Scientist: The target is a cupin from Streptomyces: MQTSDNGARHLEELALFLSVHWDRGPGILWPDQDHPACRANATEVDLAVLGAELSAVLGAVVRVTRGVPDAPGQVRGGPDSARTLVRQVSRGGGWTLGPGTGSVPAEPFHCRLRAGELLYVPPGRAWTAELSAAARYLLIRVESAG

The starting binder is: MPKRKRLKLIVLNEGFTDEEVLEAIRFLEAQLEDPGEDPEEAIREKLEEVRRAKRHGVGVVKIVEVEED

In silico complex, binder last:
């Protein structure tokens, strides 16, 4: 039987993706699996469960929150010291990742995330997005292990 | 169970030809419930995004489940 816990497999996807990019640089993940917290109808409990599960796997403090646009259709985030996964939950969105401190090239990186795709933002990078009013996204923030 | 499965990380913008990347993009586009007005243009746009990501040092990653012998 091929039945599996898609949530558990998605946790493995996230952990593997983070392990590769942790000290390397930004990345975009096209996931194979899904987790209840990543669905449009996720509850606050679902988000807290994902955070706790990922914390256990990573050995780090993980907080999962719904993204809240700064203004209609406009998102701003960072720079800060946390490692952030941005998960596009519904619709598509245009995302822009600013250059790192002292990085070359100094140009921003533009991408479009489709529902289900994730952008990893390393510490010290800013990001922005242009989203439709119906679009939803998650912020998955990872602090250093204690 | 005679076989077990593992996850394999594939960095699409490293070590793959454009045709291999297009095949991965086409597979993902075929899974969309709403492919939009022009799916071939969307595929081309996604390929350009993968190229742009490479220039900016941004990995584009797909993780797949594979069986071990």
């Amino acid at each position: 039987m091929q039945t599996s816990d898609n949530g558990a497999r998605h946790l493995e996807e996230l952990a593997l993706f983070l392990s590769v990019h942790w000290d390397r640089g930004p990345g975009i993940l096209w996931p194979d699996q899904d987790h209840p917290a990543c669905r449009a109808n996720a509850t606050e409990v679902d988000l807290a469960v994902l955070g706790a599960e990922l914390s256990a796997v990573l050995g780090a403090v993980v907080r999962v929150t719904r993204g809240v646009p700064d203004a209609p259709g406009q998102v701003r985030g960072g720079p800060d010291s946390a490692r952030t996964l941005v998960r596009q939950v519904s619709r598509g969105g245009g995302w822009t990742l600013g250059p790192g401190t002292g990085s070359v090239p100094a140009e921003p990186f533009h991408c479009r995330l489709r529902a289900g795709e994730l952008l990893y933002v390393p510490p010290g990078r800013a990001w922005t997005a242009e989203l439709s009013a119906a679009a939803r996204y998650l912020l998955i923030r990872v602090e250093s292990a204690g | 169970m005679p076989k077990r499965k593992r996850l394999k990380l594939i960095v699409l913008n490293e070590g793959f030809t454009d045709e291999e990347v297009l095949e991965a993009i086409r597979f993902l586009e075929a899974q969309l419930e709403d492919p939009g007005e022009d799916p071939e243009e969307a595929i081309r746009e996604k390929l350009e995004e993968v190229r742009r990501a490479k220039r900016h040092g941004v990995g584009v990653v797909k993780i797949v489940e594979v069986e071990e012998d």

Colleague: All structures and effects on binding here come from a prediction model, not from laboratory measurement.

Scientist: How should a binder with p.Arg52Met + p.Val61Trp rank against the starting design?

Colleague: Below it in predicted binding. Binder Arg52 originally touches target Phe109 and hydrogen-bonds to the His110 backbone, while binder Val61, on the second strand, meets target Phe17 and Leu29. The new design has no reliable pose, so contacts cannot explain the loss.

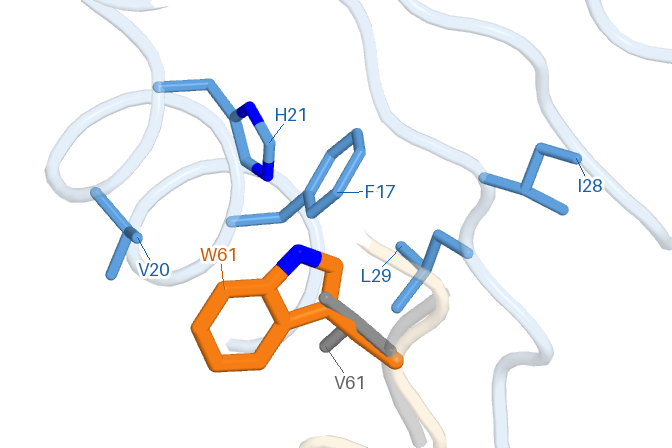
Binder p.Val61Trp near target Phe17 and Leu29, with the old side chain gray, the new one orange and target residues blue. Here and below, any dashes link polar atoms that lie close in one sampled model; the discussion ignores those that don't recur across predictions.

Scientist: Does p.Leu28His retain less affinity?

Colleague: No, it is predicted to hold more, and becomes the incumbent. Histidine, in the first helix, keeps leucine's contact with target Trp30 and adds a hydrogen bond to target Glu117. A polar ring probably suits this boundary between aromatic and charged surface.

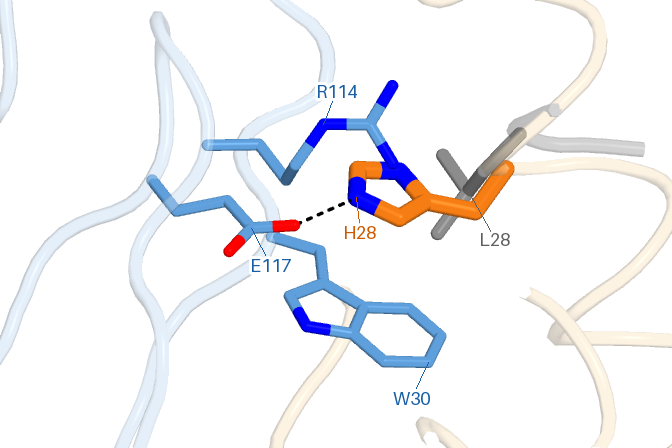
Binder p.Leu28His with target Trp30, Arg114 and Glu117.

Scientist: Should I prioritize p.Lys5Ser + p.Leu12Met?

Colleague: No, predicted binding falls. Binder position 5 only grazes target Arg9 either way, and loop position 12 still meets target Trp30. The contacts leave the decline unexplained.

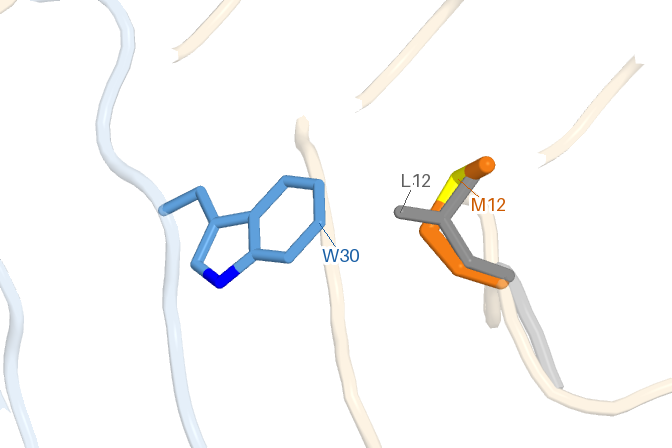
Binder p.Leu12Met beside target Trp30.

Scientist: Does p.Lys46Met + p.Glu65Asp help or hurt?

Colleague: Neither, by prediction, so the incumbent stays. In the second helix, Met46 trades lysine's contact with target Trp30 and salt bridge to Glu117 for contact with Arg114. Binder Asp65 preserves the salt bridge to target Arg9.

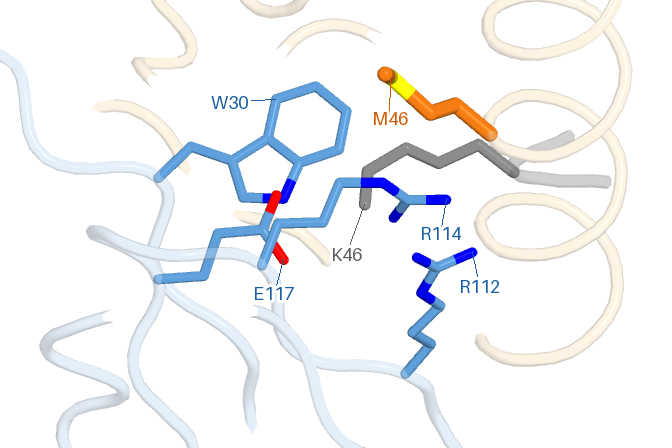
Binder p.Lys46Met among target Trp30, Arg114 and Glu117.

Scientist: Where should p.Val61Trp + p.Glu65Gln rank against the incumbent?

Colleague: Lower, the model says. Binder Trp61 keeps its backbone bonds to target Ile28 and Trp30, but leaves Leu29 for Val20 and His21. Neutral Gln65 loses the salt bridge to target Arg9. Either could be responsible.

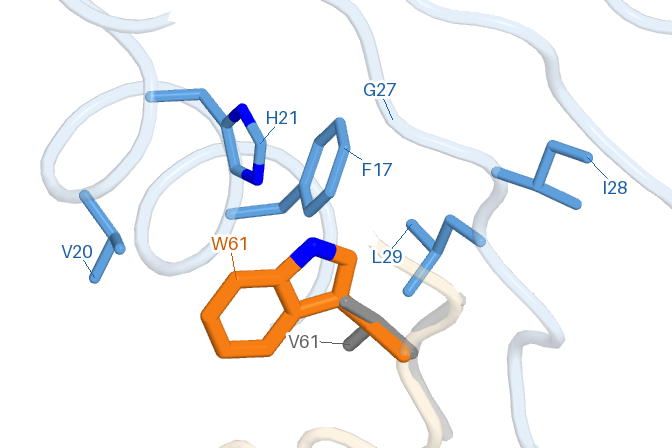
Binder p.Val61Trp with target Phe17, Val20, His21 and Leu29.

Scientist: Is affinity lower with p.His28Val + p.Glu49Gln?

Colleague: Yes, it is expected to drop. Binder Val28 loses both target Trp30 and the bond to Glu117. Gln49, in the second helix, keeps glutamate's contacts with target Cys111 and the Arg112 backbone, and adds Ile28. Losing the histidine seems the likelier cause.

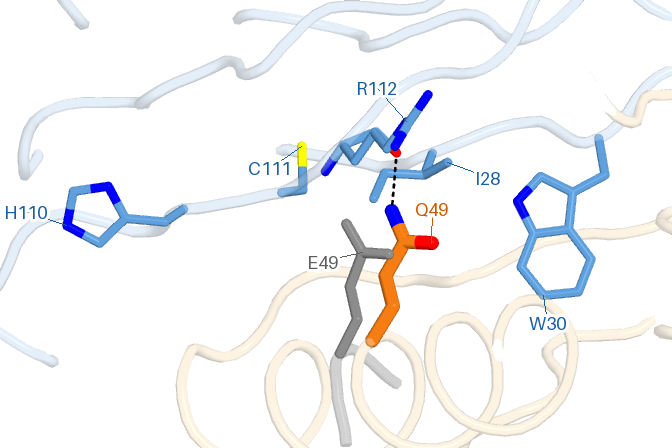
Binder p.Glu49Gln near target Ile28, Cys111 and Arg112.

Scientist: Is p.Arg6Phe + p.Glu29Tyr worth prioritizing?

Colleague: Not particularly; computed binding is about unchanged. Binder position 6 has no lasting target contact either way. Tyr29 rests against target Arg114, perhaps compensating for glutamate's lost salt bridge.

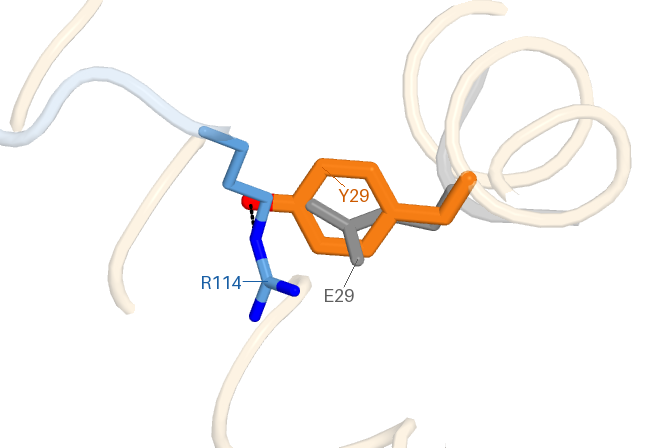
Binder p.Glu29Tyr beside target Arg114.

Scientist: Would p.Leu7Pro + p.Val61Leu help or hurt?

Colleague: It hurts predicted binding badly. Binder Leu7 lies against target Glu12 and Glu13, whereas proline hardly reaches the surface and may distort the first strand. Binder Leu61, like tryptophan, shifts from target Leu29 toward Val20 and His21.

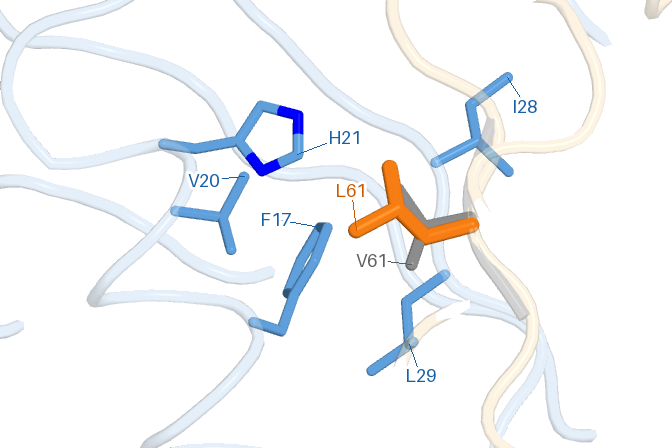
Binder p.Val61Leu with target Phe17, Val20, His21 and Leu29.

Scientist: How does p.Gly59Ser + p.Glu65Trp rank?

Colleague: Above the incumbent in predicted binding, and both replacements carry forward. Binder Ser59 keeps the backbone bonds to target Pro26 and Ile28. Trp65 gives up the salt bridge but spreads over target Arg9, Glu12, Glu13 and Asp32, hydrogen-bonding to Glu13. Binder Ile63 also gains backbone pairing with target Trp30. Broader coverage may explain the gain, though neither replacement is isolated.

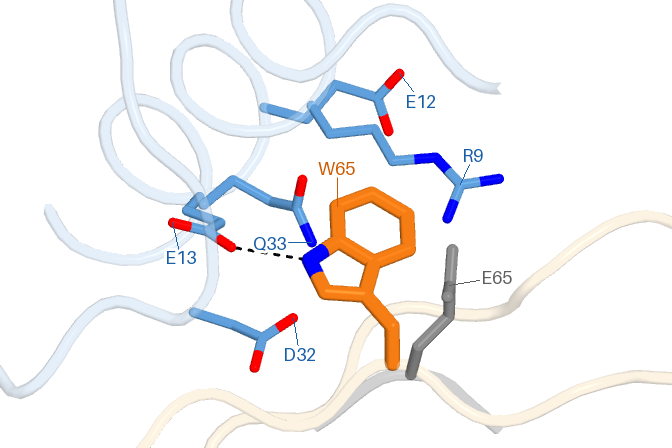
Binder p.Glu65Trp against target Arg9, Glu12, Glu13 and Asp32.

Scientist: Does p.Ala53Val + p.Val58Trp retain less affinity?

Colleague: Yes, far less in the model. Binder position 53 still touches target Phe109, while Trp58, in the adjoining loop, exchanges target Gly27 for Leu97. Enlarging both residues may crowd the area around Phe109.

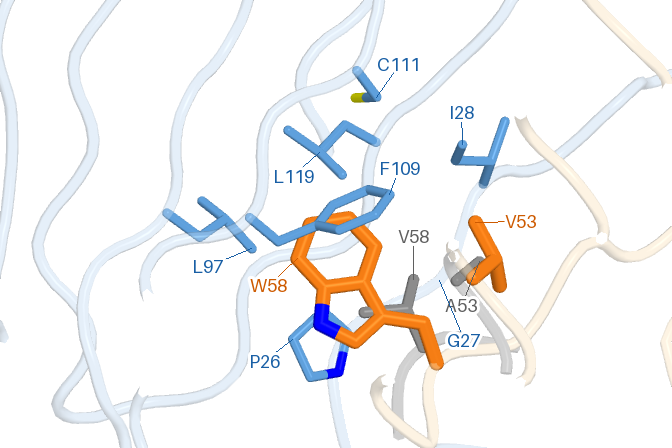
Binder p.Ala53Val + p.Val58Trp near target Pro26, Leu97 and Phe109.

Scientist: Should p.Val61Thr + p.Ile63Val be a priority?

Colleague: There is no particular reason; expected binding is about level. Threonine, branched like valine, keeps target Phe17 and Leu29, suggesting that shape matters here. The shorter binder Val63 loses target Leu29 but keeps its backbone pairing.

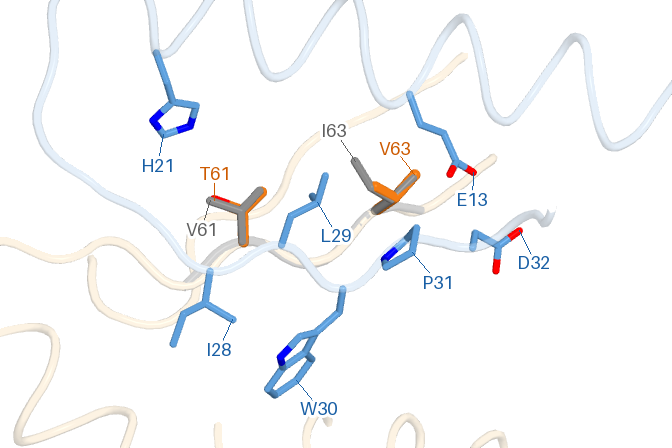
Binder p.Val61Thr + p.Ile63Val along target Ile28, Leu29 and Trp30.

Scientist: Is p.Lys46Asp + p.Val61Ser helpful or harmful?

Colleague: Very harmful, as predicted, with no trustworthy pose to inspect. Aspartate could repel target Glu117, lysine's former partner, and serine may be too small to cover target Phe17 and Leu29.

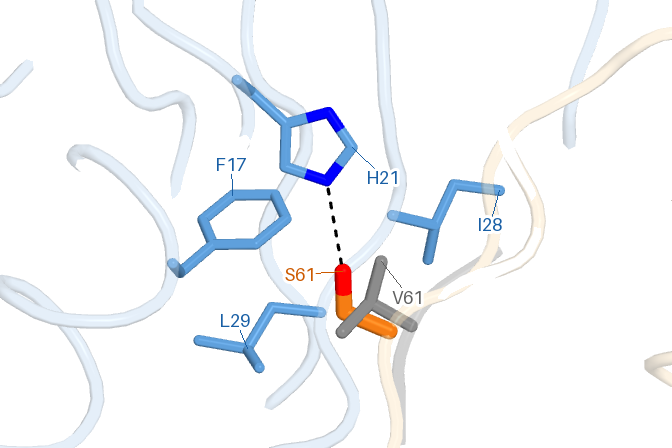
Binder p.Val61Ser near target Phe17 and Leu29.

Scientist: Where does p.Leu9Phe + p.Glu49Gln rank?

Colleague: Higher in predicted binding, making it the new incumbent. Phe9, on the first strand, keeps target Leu16 and Val20 and adds Phe17, plausibly filling that hydrophobic patch better. Binder Gln49 again adds target Ile28, and binder Ser59 now hydrogen-bonds to target His21. Gln49 also appears in a losing design, so its own contribution is uncertain.

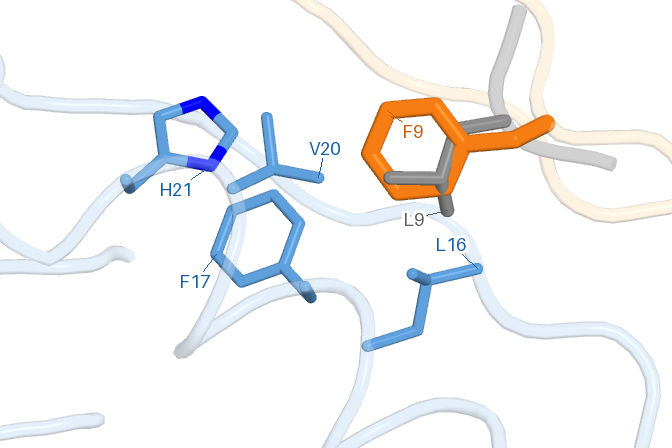
Binder p.Leu9Phe against target Leu16, Phe17 and Val20.

Scientist: Does p.Gln31Arg + p.Val61Ser lose affinity?

Colleague: Yes, by prediction. In the first helix, Arg31 replaces glutamine's hydrogen bond to target Asp32 with a salt bridge and a bond to its backbone. Binder Ser61 keeps the strand pairing but loses target Phe17 and Leu29.

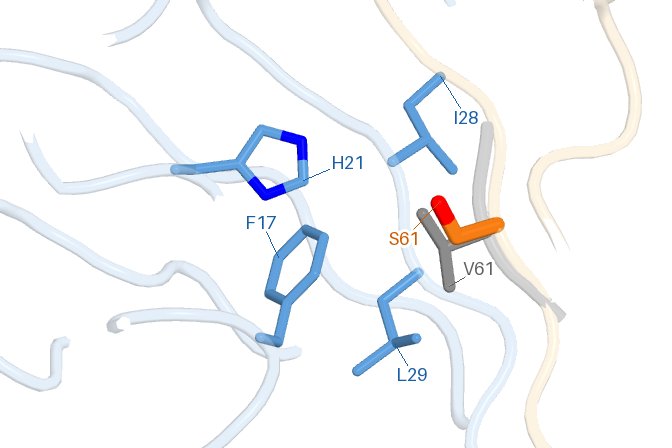
Binder p.Val61Ser with target Phe17, Ile28 and Leu29.

Scientist: Should I prioritize p.Lys8Val + p.Gln31Arg?

Colleague: Not especially; modelled binding stays about the same. Binder position 8 makes no steady target contact, and Arg31 again pairs with target Asp32. That points to Ser61 as the previous design's problem.

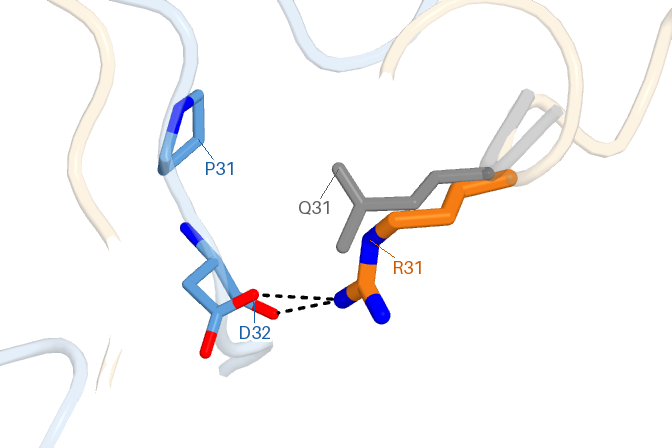
Binder p.Gln31Arg beside target Pro31 and Asp32.

Scientist: Does p.Phe27Tyr + p.Lys62Pro help or hurt?

Colleague: It is predicted to hurt greatly. Binder Tyr27 merely brushes target Asp32, where phenylalanine has no steady contact. Pro62 loses lysine's bond to the target Pro31 backbone and most contact with Trp30. Lacking a backbone amide hydrogen, proline probably also disturbs the second strand.

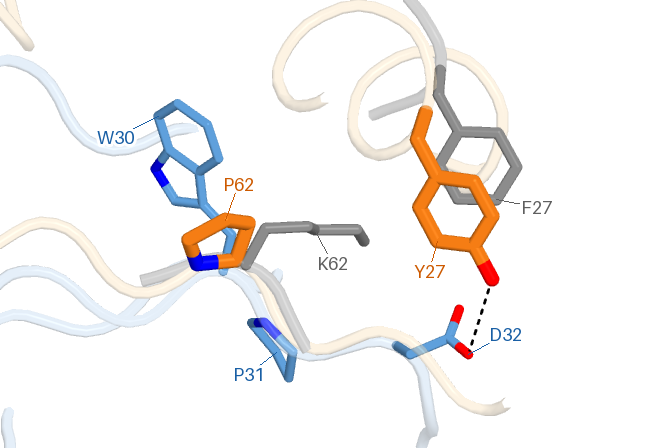
Binder p.Phe27Tyr + p.Lys62Pro near target Trp30, Pro31 and Asp32.

Scientist: Which design is best overall?

Colleague: The one with p.Leu9Phe + p.Leu28His + p.Glu49Gln + p.Gly59Ser + p.Glu65Trp, predicted to bind far better than the start: MPKRKRLKFIVLNEGFTDEEVLEAIRFHEAQLEDPGEDPEEAIREKLEQVRRAKRHGVSVVKIVWVEED

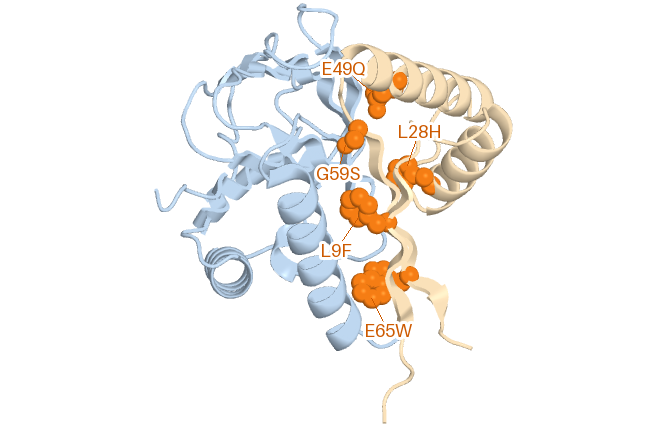
The final complex, with the target pale blue, the binder pale orange and the changed side chains as orange spheres.

Scientist: What does this target want from a binder?

Colleague: The predictions favor a strand, binder positions 59 to 63, paired with the target backbone from Pro26 to Trp30, with a compact branched residue such as valine or threonine at 61. Target Trp30 is surrounded by binder Leu12, Ile25, His28, Lys46, Val50, Val60 and Lys62. Histidine at 28, which also bonds to target Glu117, is the only individually demonstrated gain.

The favored designs also put aromatics at 9, against target Leu16, Phe17 and Val20, and at 65, across target Arg9, Glu12 and Glu13. With the caveat that these replacements come in pairs, the predictions disfavor proline in either strand, extra bulk at 53 and 58, aspartate at 46, and serine, leucine or tryptophan at 61.